Substitutions in a minibinder against a putative pre-16S rRNA nuclease

The binder covers a surface where several target helices meet a short strand and its neighbouring loop, a largely nonpolar patch bordered by charged side chains. The target is a putative pre-16S rRNA nuclease from the Patescibacteria group, and the binder is a helical protein of 63 residues. All structures and binding outcomes here are computed, and none has been measured.

Target sequence: MRILAIDYGQKKVGVALATSQLAEPYKVIRFTSSKTLVKELGKIIEEEQIEKLIIGVSEGKIGEESKRFGEKLKIQFKLPLSFQDETLTTQEAQKLSFEAGIKRKKRKKLEDAFSAALILQAYLDSK

Starting binder: SESEKVKKRLYKKFKKIADNADITEEQKKKLKEKAKINLDKADSIKQAKKVFILYKFAVLILQ

The binder's third helix makes most of the starting contacts, and its first helix reaches target Leu22. Each candidate is built on the current lead, the best design so far, and its substitutions carry forward only if it takes the lead.

1. Carrying Phe52→Tyr and Tyr55→Trp, the binder is predicted to bind better than the starting design, and becomes the current lead. Position 52 still rests against target Leu22. The larger ring of Trp55 settles onto target Ala100, which tyrosine only grazes, while binder Phe57 loses target Ile102. Fuller cover of Ala100 may help, but neither substitution is tested alone.

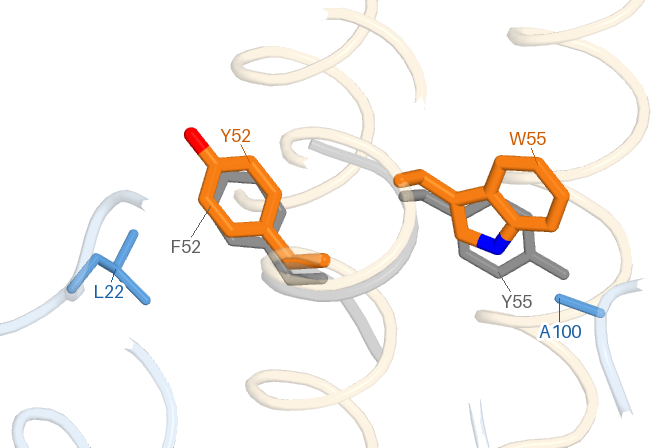
Phe52→Tyr and Tyr55→Trp beside target Leu22 and Ala100, with old side chains gray, new ones orange and target residues blue. Here and below, any dashes link polar atoms that lie close in one sampled model; the description keeps to bonds found in a majority of the models.

2. After Lys13→Glu, Lys50→Glu, Ile53→Thr and Lys56→Gln, the binder is expected to hold the target more loosely than the current lead does. No reliable pose emerges. Binder Lys50 and Lys56 pair with target Glu92 and Glu24 in the lead, and neither replacement supplies a positive charge. Threonine also brings a hydroxyl to a mostly nonpolar site.

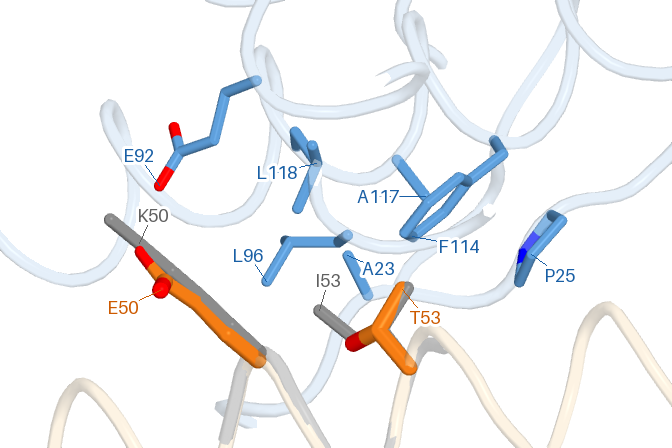
Ile53→Thr and Lys50→Glu, laid onto the earlier pose, near target Ala23, Glu92 and Phe114.

3. With Ile53→Lys, Leu54→Asn, Phe57→Ala and Leu60→Phe, affinity is estimated to be far lower than the current lead's. The model cannot place the binder with confidence. Binder residues 53, 54 and 57 surround target Phe114 in the lead, so making them charged, polar and small probably dismantles a hydrophobic core.

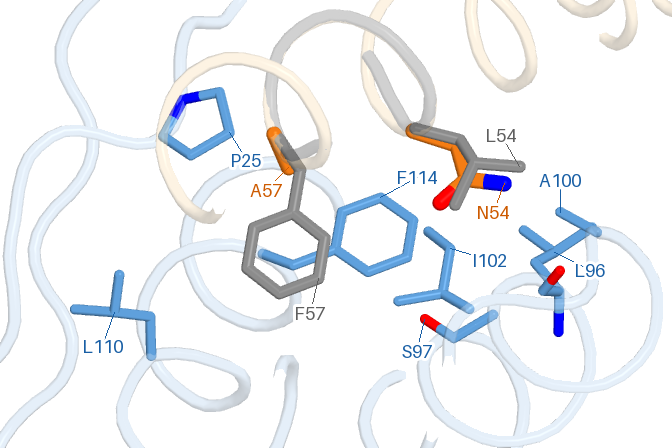
Leu54→Asn and Phe57→Ala, laid onto the earlier pose, near target Leu96, Leu110 and Phe114.

4. Carrying Lys49→Tyr, Lys50→Gln, Tyr52→Phe and Lys56→Leu, the binder is predicted to bind far worse than the current lead. Its position is uncertain. The three lysines form the lead's salt bridges to target Asp125, Glu92 and Glu24, and removing them together is a plausible cause.

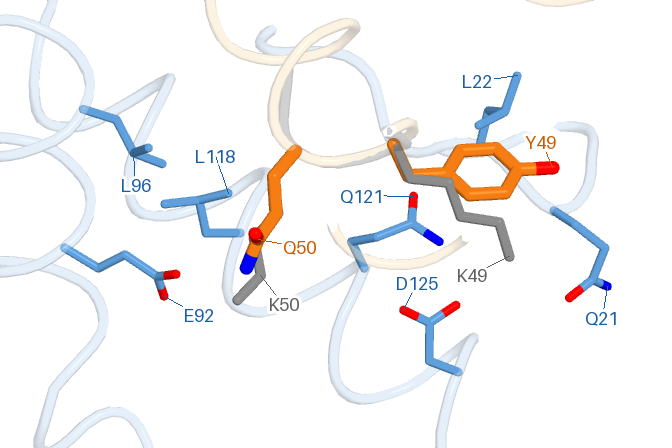
Lys49→Tyr and Lys50→Gln, laid onto the earlier pose, near target Leu22, Glu92 and Asp125.

5. After Lys56→Arg, the binder is modelled as holding the target far more tightly, and becomes the current lead. Arginine keeps the salt bridge to target Glu24 and also lies against target Pro25. Binder Tyr52 now touches and hydrogen-bonds to Glu24, while binder Ile53 trades Pro25 for target Ala117. The broad, flat guanidinium group seems to suit this strand, pairing with the acid while the side chain covers the proline.

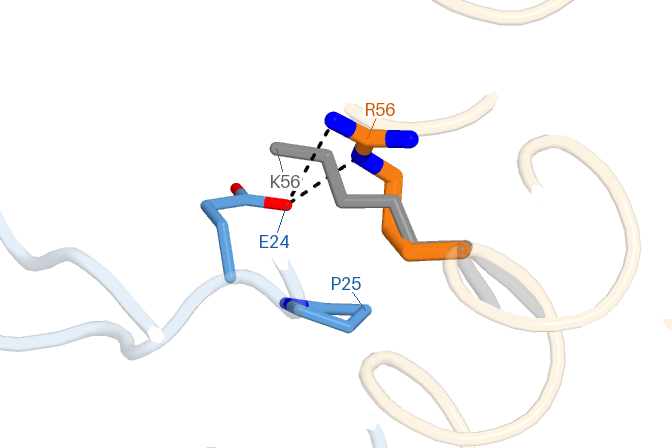
Lys56→Arg with target Glu24 and Pro25.

6. With Lys49→Tyr and Arg56→Tyr, estimated affinity falls far below the current lead's. No dependable complex is found. Tyrosine offers bulk but no charge to replace the salt bridges to target Asp125 and Glu24, though the two losses cannot be separated.

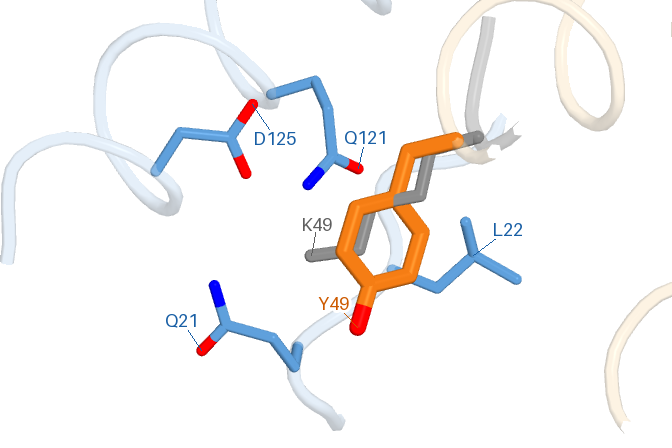
Lys49→Tyr near target Gln21, Leu22, Gln121 and Asp125.

7. Carrying Phe57→Trp, the binder is predicted to bind like the current lead, which stays. Tryptophan keeps the contacts with target Arg107, Leu110, Glu111 and Phe114, adds Pro25, Ser97 and Ile102, and hydrogen-bonds to the Leu110 backbone. The site evidently has room for a larger ring, but the extra contacts bring no clear gain.

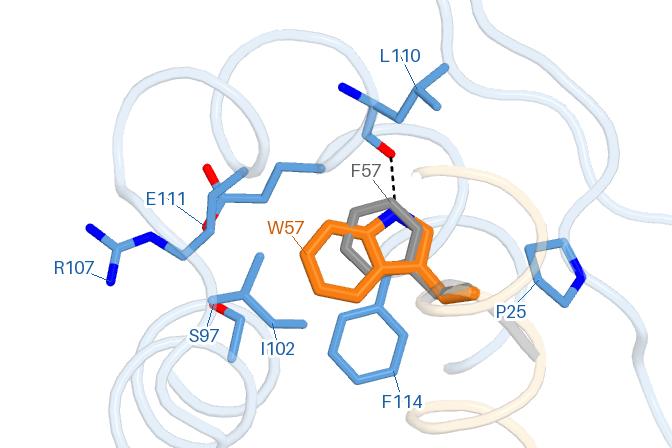
Phe57→Trp among target Pro25, Ser97, Ile102, Leu110 and Phe114.

8. After Ile17→Lys, Tyr52→Phe, Ile53→Val and Leu60→Val, the binder is expected to hold on far more loosely than the current lead. The pose is unresolved. In the lead, binder Ile53 fits among target Ala23, Phe114, Ala117, Leu118 and Gln121, and binder Leu60 meets target Pro25. Valine may be too short at either site.

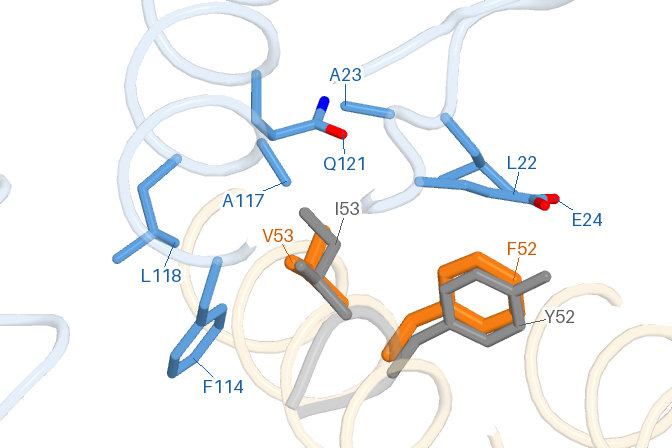
Ile53→Val and Tyr52→Phe near target Leu22, Glu24, Phe114 and Ala117.

9. With Tyr52→Phe, Ile53→Asp, Arg56→Tyr and Ile61→Lys, affinity is estimated to be far lower than the current lead's. The binder adopts a different pose, in which positions 52 and 56 have no stable partner and Asp53 only brushes target Phe114. Lys61 leaves target Lys106, Arg107 and Leu110. Burying an acid and placing lysine beside basic residues probably both disfavor the original arrangement.

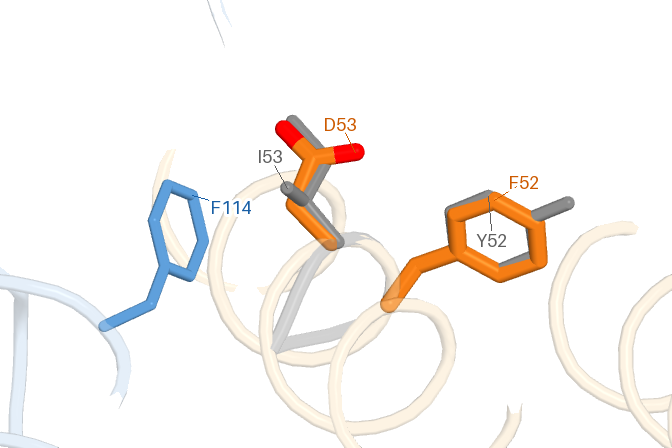
Ile53→Asp and Tyr52→Phe with target Phe114, the old binder laid onto the new pose.

10. Carrying Leu54→Asn, Arg56→Pro, Phe57→Tyr and Leu60→Arg, the binder is predicted to bind far worse than the current lead. No trustworthy placement results. Proline cannot pair with target Glu24 and tends to disrupt a helix, while two leucines facing nonpolar target residues give way to polar side chains.

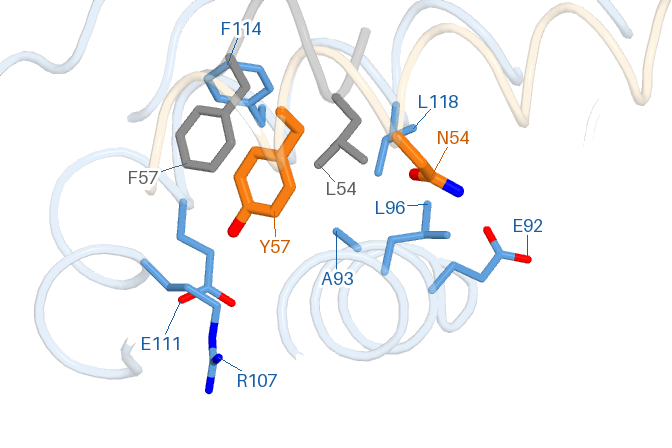
Phe57→Tyr and Leu54→Asn near target Leu96, Arg107, Glu111 and Phe114.

11. After Lys49→Glu, Lys50→Leu, Tyr52→Phe and Arg56→Tyr, the modelled hold is far looser than the current lead's. The pose is again uncertain. All three basic side chains that pair with target acids are gone, and glutamate at 49 would be expected to repel target Asp125.

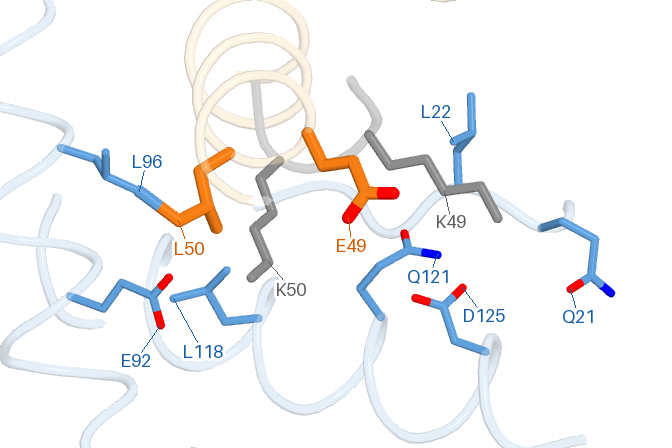
Lys49→Glu and Lys50→Leu near target Glu92, Leu118 and Asp125.

12. The Lys50→Ser candidate's affinity is estimated to be lower than the current lead's. Serine hydrogen-bonds to target Glu92 but gives up the salt bridge and the contact with target Leu118. A short neutral side chain apparently cannot replace lysine's charge and reach.

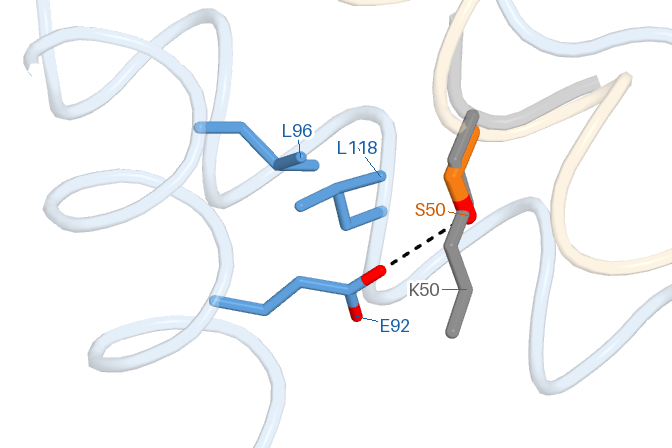
Lys50→Ser with target Glu92, Leu96 and Leu118.

13. Carrying Leu10→Tyr, Lys50→Glu, Phe57→Tyr and Ala58→Ser, the binder is predicted to bind far worse than the current lead. Positions 10 and 58 keep their partners, Tyr57 hydrogen-bonds to the backbone of target Arg107 and Glu111, and binder Lys13 gains a salt bridge to target Glu24. However, Glu50 now sits close to target Glu92. This repulsion is the likeliest culprit, although it is not isolated.

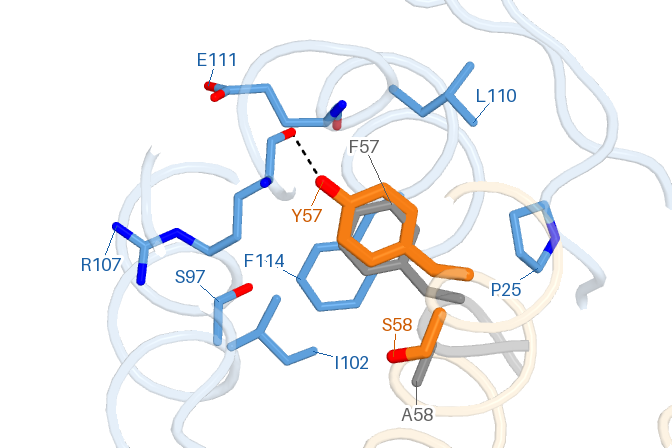
Phe57→Tyr and Ala58→Ser near target Ile102, Arg107, Glu111 and Phe114.

14. After Leu60→Val, the binder is expected to hold the target far more loosely than the current lead does. Leucine sits against target Pro25, whereas valine only skims Pro25, Tyr26 and Leu110, and binder Ile53 loses target Ala117. Valine's shorter reach, and perhaps its poorer fit in a helix, may loosen the packing along this face.

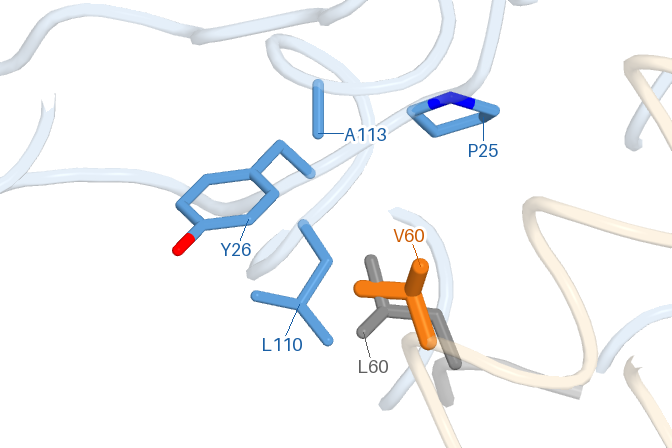
Leu60→Val with target Pro25, Tyr26, Leu110 and Ala113.

15. The Lys13→Asp candidate's affinity is estimated to be close to that of the current lead, which stays. Contact with target Leu22 fades, and binder Tyr52 loses its packing and hydrogen bond with target Glu24. Those interactions therefore seem dispensable.

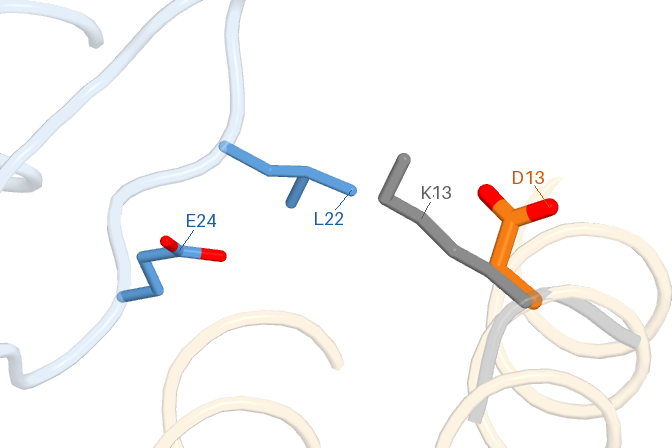
Lys13→Asp with target Leu22 and Glu24.

16. Carrying Ile17→Val, Lys50→Val, Leu54→Ala and Phe57→Glu, the binder is predicted to bind far worse than the current lead. Position 17 loses a faint contact, and Val50 touches target Leu96 and Leu118 without pairing with Glu92. Ala54 retains only target Phe114, while Glu57 brings a charge against target Leu110 and Phe114. A thinner, more polar core and the missing salt bridge probably share the cost.

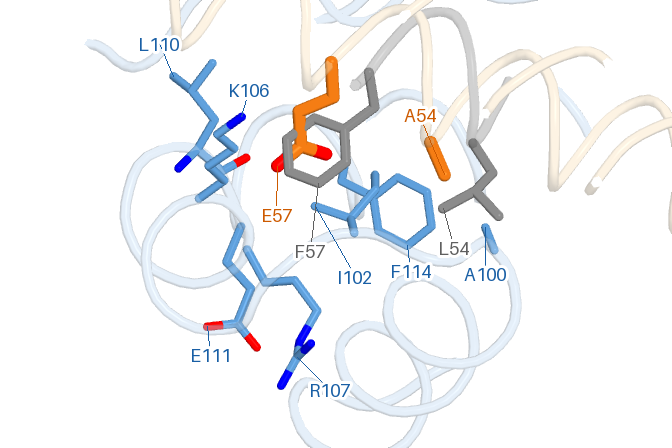
Phe57→Glu and Leu54→Ala near target Ala100, Leu110, Glu111 and Phe114.

17. After Leu54→Ala alone, the modelled hold is far looser than the current lead's. Alanine still touches target Leu96 and Phe114 but no longer reaches Ala100. Binder Ala58 gains target Ile102, without making up the loss. Leucine's bulk appears necessary to fill this nonpolar hollow.

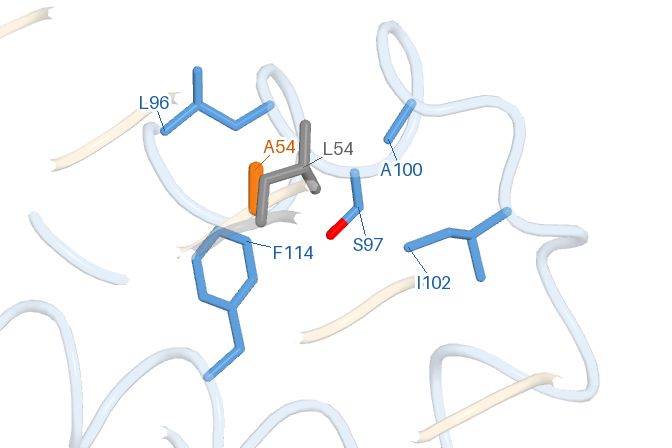
Leu54→Ala among target Leu96, Ala100, Ile102 and Phe114.

18. With Leu10→Val, Lys34→Glu, Tyr52→Phe and Phe57→Trp, estimated affinity is higher than the current lead's, and this candidate takes over. Val10 keeps target Leu22, and position 34 loses its slight contact with target Ala100. Phe52 stays against target Leu22 and Glu24 without the hydrogen bond. Trp57 adds target Pro25, Ser97 and a hydrogen bond to the Leu110 backbone. Binder Lys13 exchanges Leu22 for a salt bridge to Glu24, binder Leu60 gains Leu110, and binder Lys50 loses target Leu118. Since tryptophan alone makes no clear difference in candidate 7, the gain cannot be assigned to any one substitution.

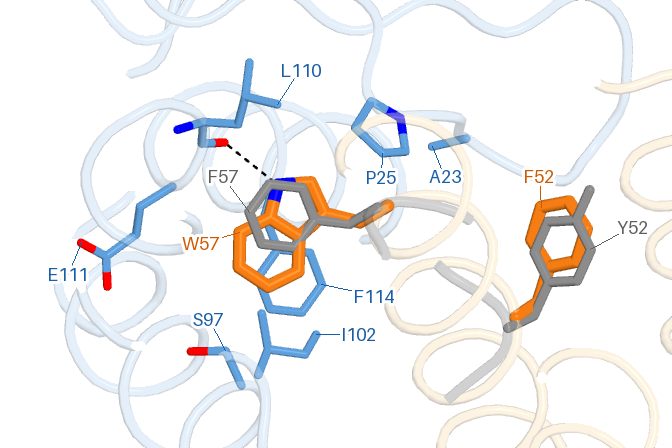
Phe57→Trp and Tyr52→Phe near target Ala23, Pro25, Leu110 and Phe114.

19. Carrying Phe52→Val and Ile61→Tyr, the binder is predicted to bind far worse than the current lead, which stays. No convincing pose is found. Valine may cover target Leu22 and Glu24 poorly, and tyrosine may crowd the space that isoleucine fills among target Ile102, Lys106 and Leu110.

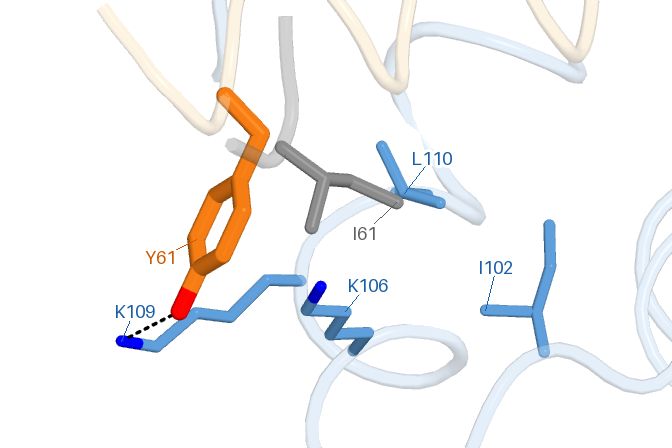
Ile61→Tyr near target Ile102, Lys106, Lys109 and Leu110.

Candidate 18 is the best design overall, with a confidently modelled interface and predicted binding far better than at the start. It carries Leu10→Val, Lys34→Glu, Tyr55→Trp, Lys56→Arg and Phe57→Trp, with position 52 back at phenylalanine.

Final binder: SESEKVKKRVYKKFKKIADNADITEEQKKKLKEEAKINLDKADSIKQAKKVFILWRWAVLILQ

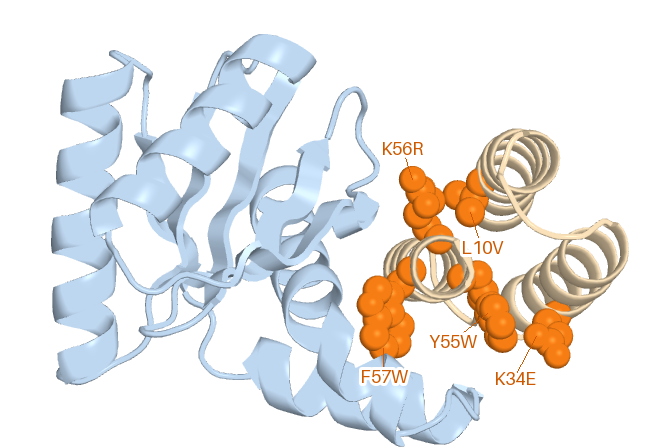
The final complex, with the target pale blue, the binder pale orange and side chains that differ from the start as orange spheres.

The predictions favor a binder helix with full-sized hydrophobic side chains around target Phe114: isoleucine at 53, leucine at 54, and phenylalanine or tryptophan at 57. Leu60 should reach target Pro25. The best designs also keep an aromatic ring at 52 against target Leu22, Trp55 over target Ala100 and Ile61 beside target Leu110, although these positions, like 53, are only changed in combination.

Around that core, the predictions favor positive charges facing the target's acids: Arg56 at Glu24, Lys50 at Glu92 and, on less direct evidence, Lys49 at Asp125. Binder position 13 appears tolerant. They disfavor shortening Leu54 or Leu60 and replacing Lys50 with a small neutral residue. The combined substitutions also argue against putting charges in the core or acids opposite the target's acids.